The target was phenylalanyl-tRNA synthetase subunit alpha from Flavobacteriaceae, of which the sequence studied may be a single domain.

Target sequence: MRKDISIPEVSGVKVAAILENDETLEDKVWTVYLINQNKSDLETVLIVSEGNSETQKTSTLRKKIDILPAQSIAKIEFLQDELLAFENKFKVSYFLNHTLYHKDFIFEANSISEKQATQLQLIDKIGVLAQ

Starting binder, a minibinder of 94 residues: REEEEDDFWEFLEDILEMFEKAKGMGVDEDQVEEAIELLLFYLDDLEEEDPEYGKAFAILKYRLRKILREDDPDPEEKLKAIIEAFKKFIRNIQ

Modelled complex:
Amino acid sequence: MRKDISIPEVSGVKVAAILENDETLEDKVWTVYLINQNKSDLETVLIVSEGNSETQKTSTLRKKIDILPAQSIAKIEFLQDELLAFENKFKVSYFLNHTLYHKDFIFEANSISEKQATQLQLIDKIGVLAQ
Amino acid sequence: REEEEDDFWEFLEDILEMFEKAKGMGVDEDQVEEAIELLLFYLDDLEEEDPEYGKAFAILKYRLRKILREDDPDPEEKLKAIIEAFKKFIRNIQ
């Protein structure tokens, strides 16, 4: 009998779209953040993101973060309103405690909205977690 | 003021730096498999963006899959082979 082997969740690393006030636009905007809820730093963080709809694909964003400290966040990108209707995928890799990890973080089309936003745990802010 | 850089080439260097760092951290079979999966993970996006290097991408993917299937018990040698395969890829498309 094989059992379902549950890979330990890579807990503590999350991607969230956070609703923030934009001083320039005098309105609220969505910004995507990488969140490190671990007690250790993330090192050599590589991020690739793109949006997809049935008819369009955005350009690819690529970003490196040398170190994301324990219990901290980093901005990945400002999310234009037009992209809320897209699937937004963030491919992330990093070292945590000398081990290399990677994971896709996905916002399904139309999943980023104030109605779906909730209070985030590490950050005193309203946001939507990627799946 | 922001300088425009070739995002593609810079990202290749970032990937290489990541693998060189992994080599220094002590390697087991799980890390070798993760390294290959990660490289394939990023290569699909790079190939879609720059299909003119399609042959070089195909050769690299073939080499990585071969390394993954080998019964060599030495994971450090496998990681070296991955790094060398990636360096050859970069050289071929330079």

No binding was measured in this work; the structures and the effects described below are all the output of a structure prediction model.

The first variant carried three substitutions, F11Q, M25I and Y42S. Its affinity for the target was predicted to decrease greatly. In the template, Phe11 on the binder's first helix lay against target residues Leu46, Val48 and Arg62, and Met25, further along that helix, rested on Phe95 and His98. Tyr42, on the second helix, contacted Leu46, Val48 and Ser93, and its side chain hydrogen-bonded to the backbone of Leu46 and Ser93 and to the side chain of Ser93. The model could not place the variant reliably, so no new contacts can be described. Replacing two aromatic rings with small or polar groups probably weakened the apolar contact, but the three effects cannot be separated.

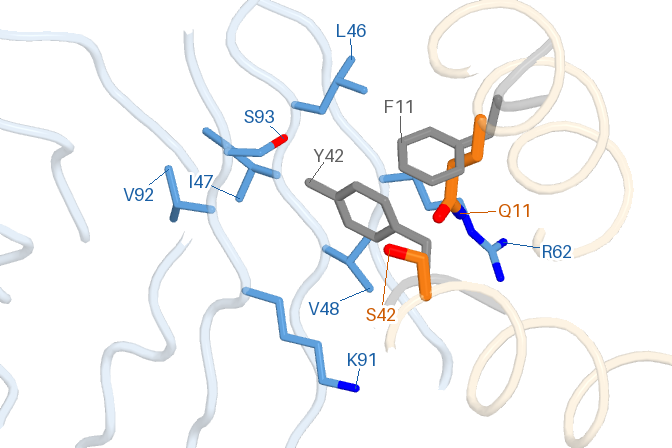
Close-up of F11Q and Y42S laid onto the earlier design's pose, with the old side chains in gray, the new ones in orange and target residues including Leu46, Val48, Arg62 and Ser93 in blue. The close-ups each come from a single predicted structure, whose polar contacts are dashed; the text follows the consensus of the predictions, so the two can differ.

Y42L was then tested alone. Versus the template, which was still the starting design, it was predicted to bind far worse. Tyr42 had combined apolar contact with hydrogen bonds to Leu46 and Ser93 of the target. Leucine is also hydrophobic but has no hydroxyl group, so the loss of those hydrogen bonds is a likely reason. The variant again had no dependable predicted position, which leaves the fate of the remaining contacts unknown.

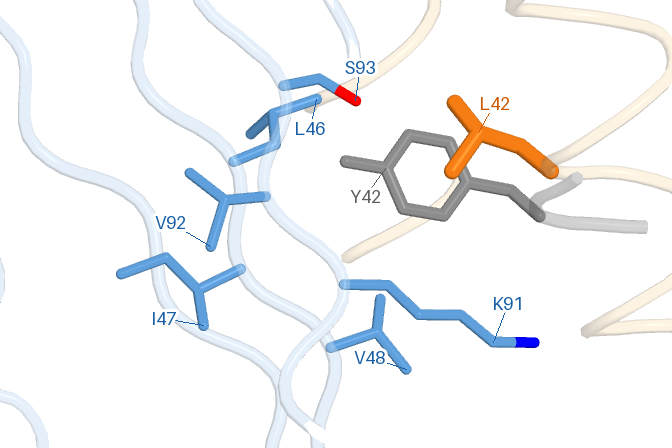
Close-up of Y42L, with target residues including Leu46, Val48, Lys91 and Ser93.

The next variant combined F11L, L38V and E48P. With these substitutions made, the binder was expected to bind the target far worse. Phe11 had the contacts already described. Leu38, on the second helix, sat against Ser93, Leu100 and His102 of the target, while Glu48, in the loop after that helix, formed a salt bridge with Lys57 although it also lay near the like-charged Glu50. The model gave no trustworthy placement for this variant either. Two hydrophobic side chains had become smaller and one acidic group had been lost, any of which may have contributed.

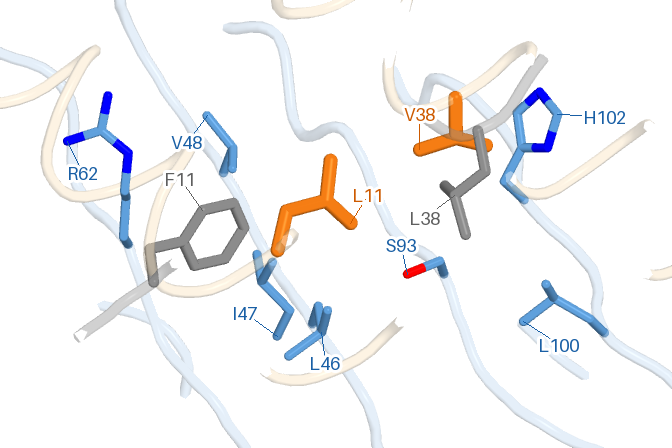
Close-up of F11L and L38V laid onto the earlier design's pose, with target residues including Leu46, Val48, Arg62, Leu100 and His102.

In the following variant, L38I was the only substitution. Its affinity was predicted to increase greatly relative to the template, and L38I was carried forward. Ile38 kept the same three target neighbors as Leu38: Ser93, Leu100 and His102. Elsewhere, the binder's Phe8 gained contact with Arg62, Met18 with Ser93 and Gln31 with Leu100, while Asp14 lost its contact with Leu46. Leucine and isoleucine are equally hydrophobic in broad terms and differ mainly in shape, so a better fit is plausible, though the contacts alone do not account for so large an effect.

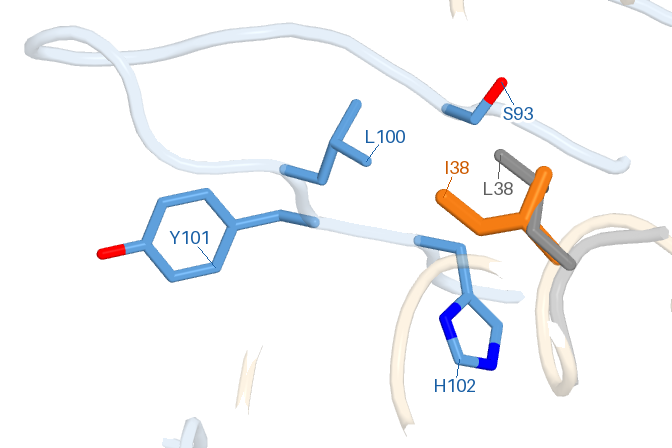
Close-up of L38I, with target residues Ser93, Leu100, Tyr101 and His102.

D6L, F11W and D71P were introduced together into the template containing Ile38. This variant probably binds the target far worse, according to the model. Asp6, on the first helix, had made no steady contact with the target; Leu6 lay against Arg62, Lys63 and Lys64, with a hydrogen bond between its backbone and that of Arg62. Trp11 kept contact with Val48 and Arg62 but lost Leu46. Residue 71, in a loop, touched nothing on the target before or after. The contacts gained in the previous round by Phe8, Met18 and Gln31 disappeared. Placing an uncharged leucine among basic residues, where an acidic one had been, may have been unfavorable, but the variant does not isolate that effect.

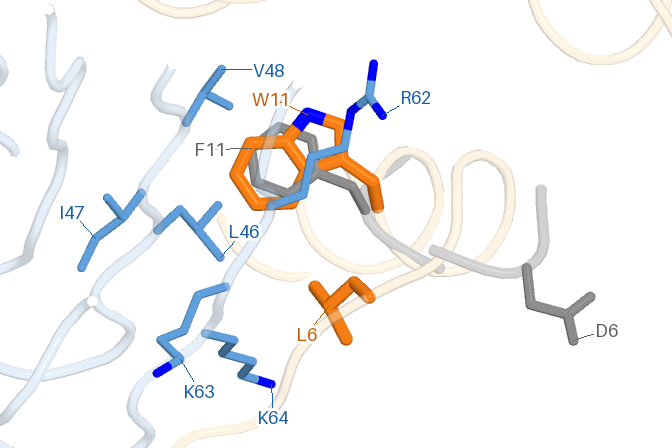
Close-up of D6L and F11W, with target residues including Leu46, Val48, Arg62, Lys63 and Lys64.

F11W was next examined by itself. The F11W variant's affinity for the target was predicted to decrease, though less severely than that of the preceding triple variant. Trp11 retained all three contacts of Phe11 and added Ile47. Against this, Phe8 lost Arg62, Met18 lost Ser93 and Phe41 lost Lys103. Tryptophan is larger than phenylalanine, and the site may not have accommodated the extra bulk well.

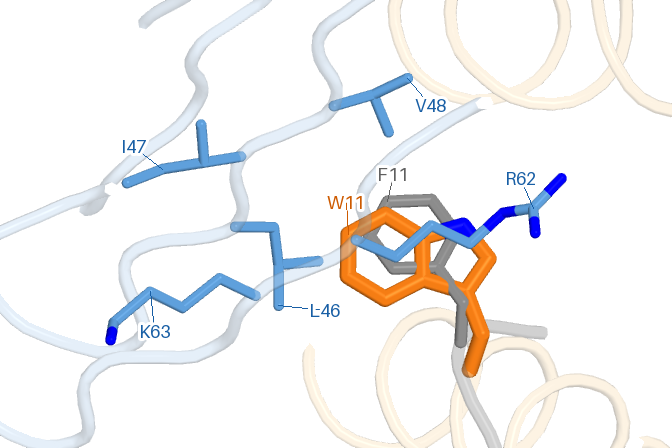
Close-up of F11W in the template containing Ile38, with target residues Leu46, Ile47, Val48, Arg62 and Lys63.

Another triple variant contained E17D, D45G and I59Q. Versus the template, it was predicted to bind better, and all three substitutions joined L38I in the new template. Glu17, on the first helix, had formed a salt bridge with Lys64, which the shorter Asp17 did not keep. Asp45, in the loop after the second helix, had contacted Lys91 and formed a salt bridge with it, but lay close to Glu50; Gly45 made no steady contact. Residue 59, on the third helix, did not touch the target in either form. Met18 also lost Ser93, and Lys21 lost a salt bridge with Glu43. Relief of the repulsion between Asp45 and Glu50 is one possible benefit, but the contacts were mostly losses and do not explain the gain, nor can it be assigned to any one substitution.

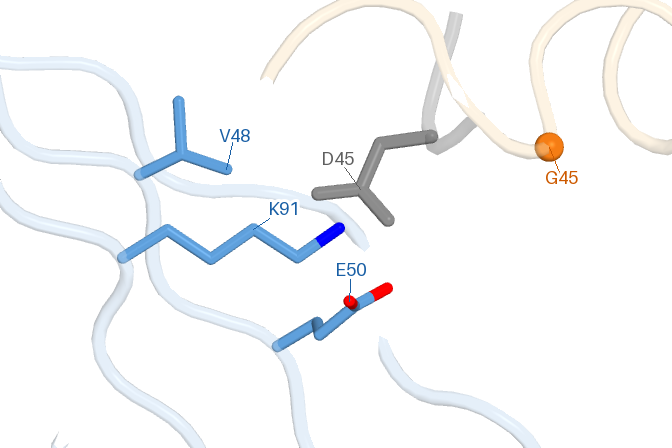
Close-up of D45G, with target residues Val48, Glu50 and Lys91.

M25L was tried in this updated template. With the substitution made, the binder was expected to bind the target about equally well, and Met25 was retained. Both side chains rested on Phe95 and His98, and Lys21 regained its salt bridge with Glu43. Methionine and leucine are hydrophobic and similar in size, which probably explains why the exchange was tolerated.

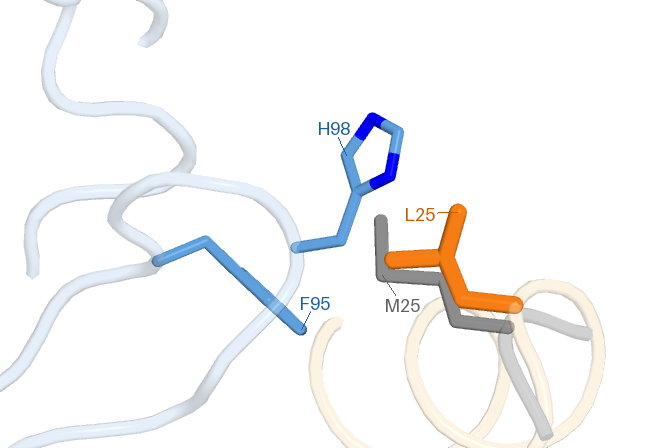
Close-up of M25L, with target residues Phe95 and His98.

The next variant combined E3P, M18Y and F41T. Its affinity was predicted to decrease greatly relative to the template. Glu3, in the N-terminal loop, lost its salt bridge with Arg62, and Pro3 touched Ser59 instead; Asp7 formed a new salt bridge with Arg62. Tyr18 exchanged the Leu100 contact of Met18 for Ser93 while keeping Thr44, Leu46 and Phe95. Phe41 had contacted Lys91, His102, Lys103 and Asp104, with a hydrogen bond from its backbone to Lys91; Thr41 reached only Lys91. Both hydrogen bonds from Glu34 to His102 were lost, as was the contact between Glu37 and His102. The small threonine probably covered too little of the target, although the other two substitutions may have contributed.

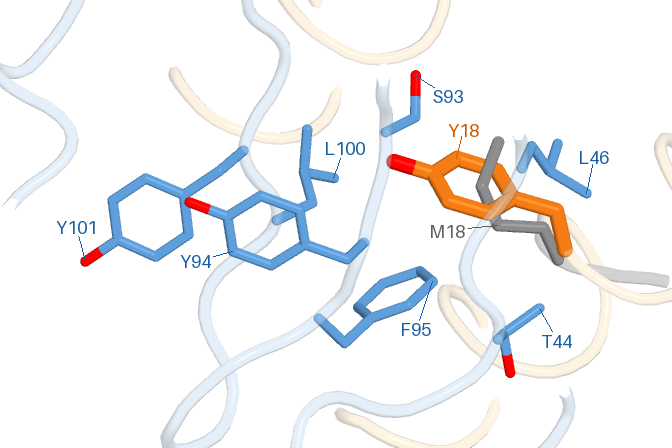
Close-up of M18Y, with target residues including Thr44, Leu46, Ser93, Phe95 and Leu100.

E33R, A35L and R69D were combined next. This variant probably binds the target far worse, in the model's estimate. None of the three original residues had touched the target steadily, and Arg33 and Asp69 did not do so either. Leu35, on the second helix, met Leu100, while Gln31 lost its contacts with Thr99 and Leu100 and its hydrogen bond to the backbone of Leu100. The bulkier leucine may have displaced Gln31, but the two charge reversals cannot be excluded as causes.

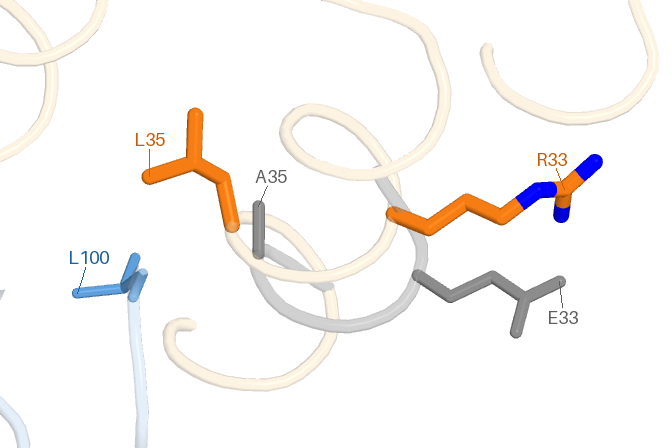
Close-up of A35L and E33R, with target residue Leu100.

E49D altered a single residue in the loop after the second helix. The E49D variant's affinity for the target was predicted to be maintained, and the template was left unchanged. Glu49 had hydrogen-bonded to Thr60 and formed a salt bridge with Arg62; Asp49 formed one with Lys57 instead. The negative charge was preserved and found another basic partner, which is consistent with the neutral result.

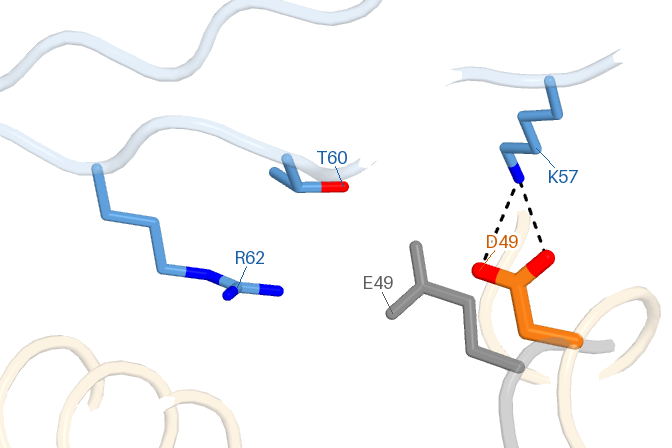
Close-up of E49D, with target residues Lys57, Thr60 and Arg62.

F11W was repeated in the template that now also carried Asp17, Gly45 and Gln59. Versus that template, it was again predicted to bind worse. Trp11 kept Leu46, Val48 and Arg62 and added Ile47, with no contacts lost elsewhere. The contacts therefore do not explain the decrease, although a poor fit of the larger ring remains possible.

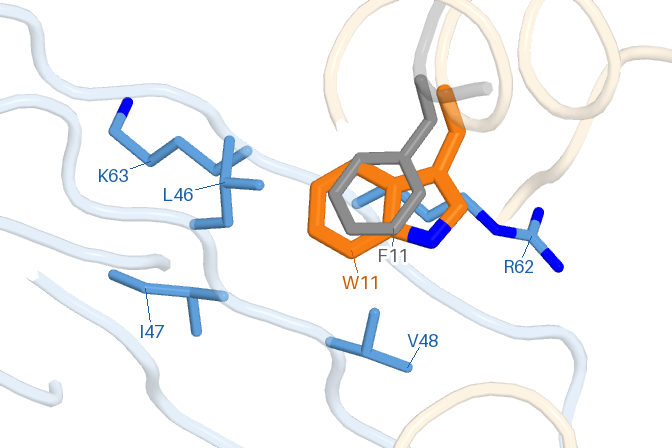
Close-up of F11W in the updated template, with target residues Leu46, Ile47, Val48, Arg62 and Lys63.

E34L replaced an acidic residue on the second helix. With this substitution made, the binder was expected to bind the target far worse. The side chain of Glu34 had hydrogen-bonded to both the backbone and the side chain of His102 while also contacting Leu100. Leu34 kept Leu100 and gained Ile7, but a leucine side chain cannot form hydrogen bonds, and this probably contributed to the loss. The whole binder also shifted on the target: Asp17 and Lys21 gained salt bridges with Lys64 and Glu43, whereas Met18 lost Thr44 and Glu37 lost His102.

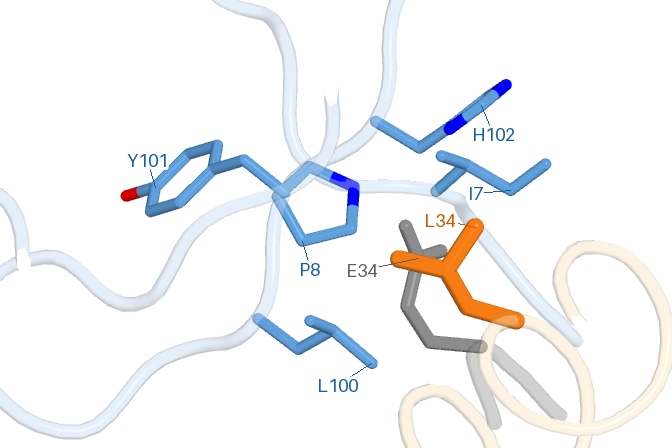
Close-up of E34L, with target residues Ile7, Pro8, Leu100, Tyr101 and His102.

F41Q placed a polar side chain at a position held by an aromatic one. Its affinity was predicted to decrease greatly relative to the template. Gln41 formed a hydrogen bond with His102 but lost the broad contact of Phe41 with Lys91, His102, Lys103 and Asp104, together with the backbone hydrogen bond to Lys91. One hydrogen bond probably did not compensate for the lost aromatic surface.

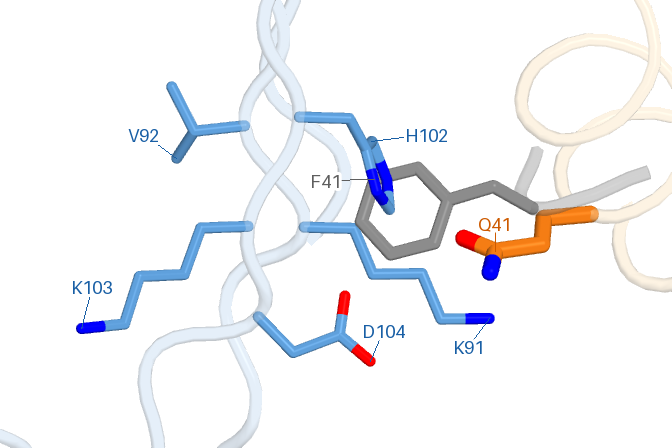
Close-up of F41Q, with target residues Lys91, Val92, His102, Lys103 and Asp104.

F41Y retained the ring and added a hydroxyl group. This variant probably binds the target worse, by the model's estimate, though the decrease was smaller than for F41Q. Tyr41 preserved the backbone hydrogen bond to Lys91 and the contacts with Lys91, His102 and Asp104. Its side chain also gained hydrogen bonds to the backbone of Lys103 and Asp104 and to the side chain of Asp104. These gains do not explain a decrease; the added polar group may simply have been less well suited to the site.

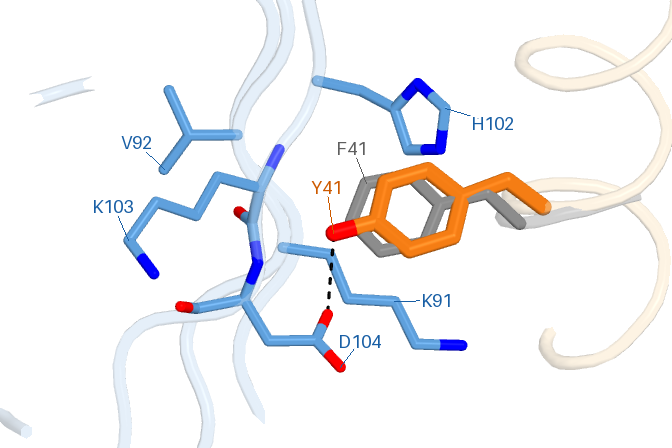
Close-up of F41Y, with target residues Lys91, Val92, His102, Lys103 and Asp104.

F41L kept the position hydrophobic but removed the ring. The F41L variant's affinity for the target was predicted to decrease greatly. Leu41 touched only His102 and lost the backbone hydrogen bond to Lys91, and Glu34 lost its contact with Leu100 and both hydrogen bonds to His102. The smaller, non-aromatic side chain probably filled the site poorly.

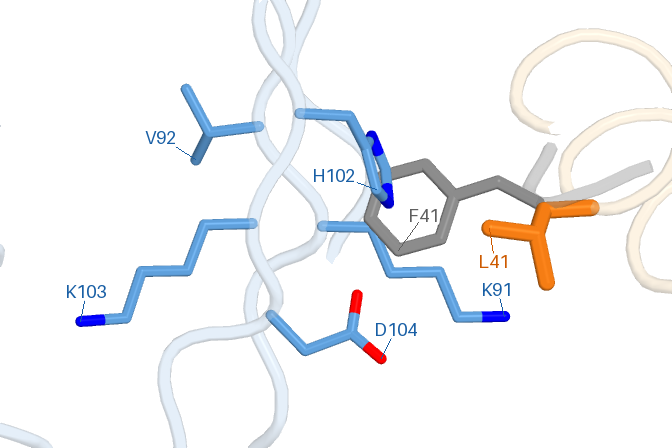
Close-up of F41L, with target residues Lys91, Val92, His102, Lys103 and Asp104.

The best design overall was therefore the template carrying L38I, E17D, D45G and I59Q, which was predicted to bind far better than the starting binder.

Final binder: REEEEDDFWEFLEDILDMFEKAKGMGVDEDQVEEAIEILLFYLDGLEEEDPEYGKAFAQLKYRLRKILREDDPDPEEKLKAIIEAFKKFIRNIQ

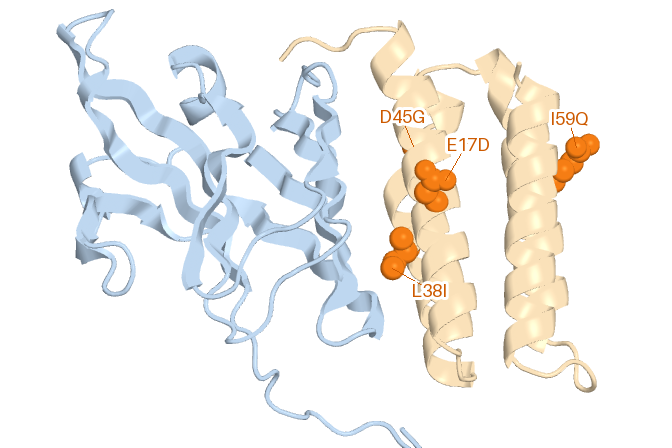
The whole final complex, with the target in pale blue, the binder in pale orange and the side chains that differ from the starting design as orange spheres.

Taken together, the predictions favored a binder that presents a well-fitted hydrophobic and aromatic face to this target, with polar groups at a few defined points. Position 11, facing Leu46, Val48 and Arg62, favored phenylalanine: tryptophan was predicted to be worse in two templates, while glutamine and leucine were tested only alongside other changes. Position 41, near Lys91 and His102 to Asp104, also favored phenylalanine. Tyrosine was the least damaging single replacement, and glutamine and leucine were much worse. Position 38 favored isoleucine over leucine against Ser93, Leu100 and His102. Near Phe95 and His98, position 25 accepted either methionine or leucine.

Two positions appeared to need hydrogen-bonding side chains. Tyr42 joined apolar contact to hydrogen bonds with Leu46 and Ser93, and Glu34 bonded to His102; leucine was strongly disfavored at both. Acidic residues suited the basic patch formed by Lys57, Arg62 and Lys64, and at position 49 aspartate served about as well as glutamate. No single salt bridge should be assumed essential, however, since those of Glu17 and Asp45 were lost in a variant predicted to improve.

The predictions advise against trimming or enlarging the ring at position 11, removing it at position 41, or giving up the polar groups at positions 34 and 42. They also suggest caution with added bulk at position 35 and with acidic groups close to Glu50, though both of these points rest on combined substitutions and remain uncertain.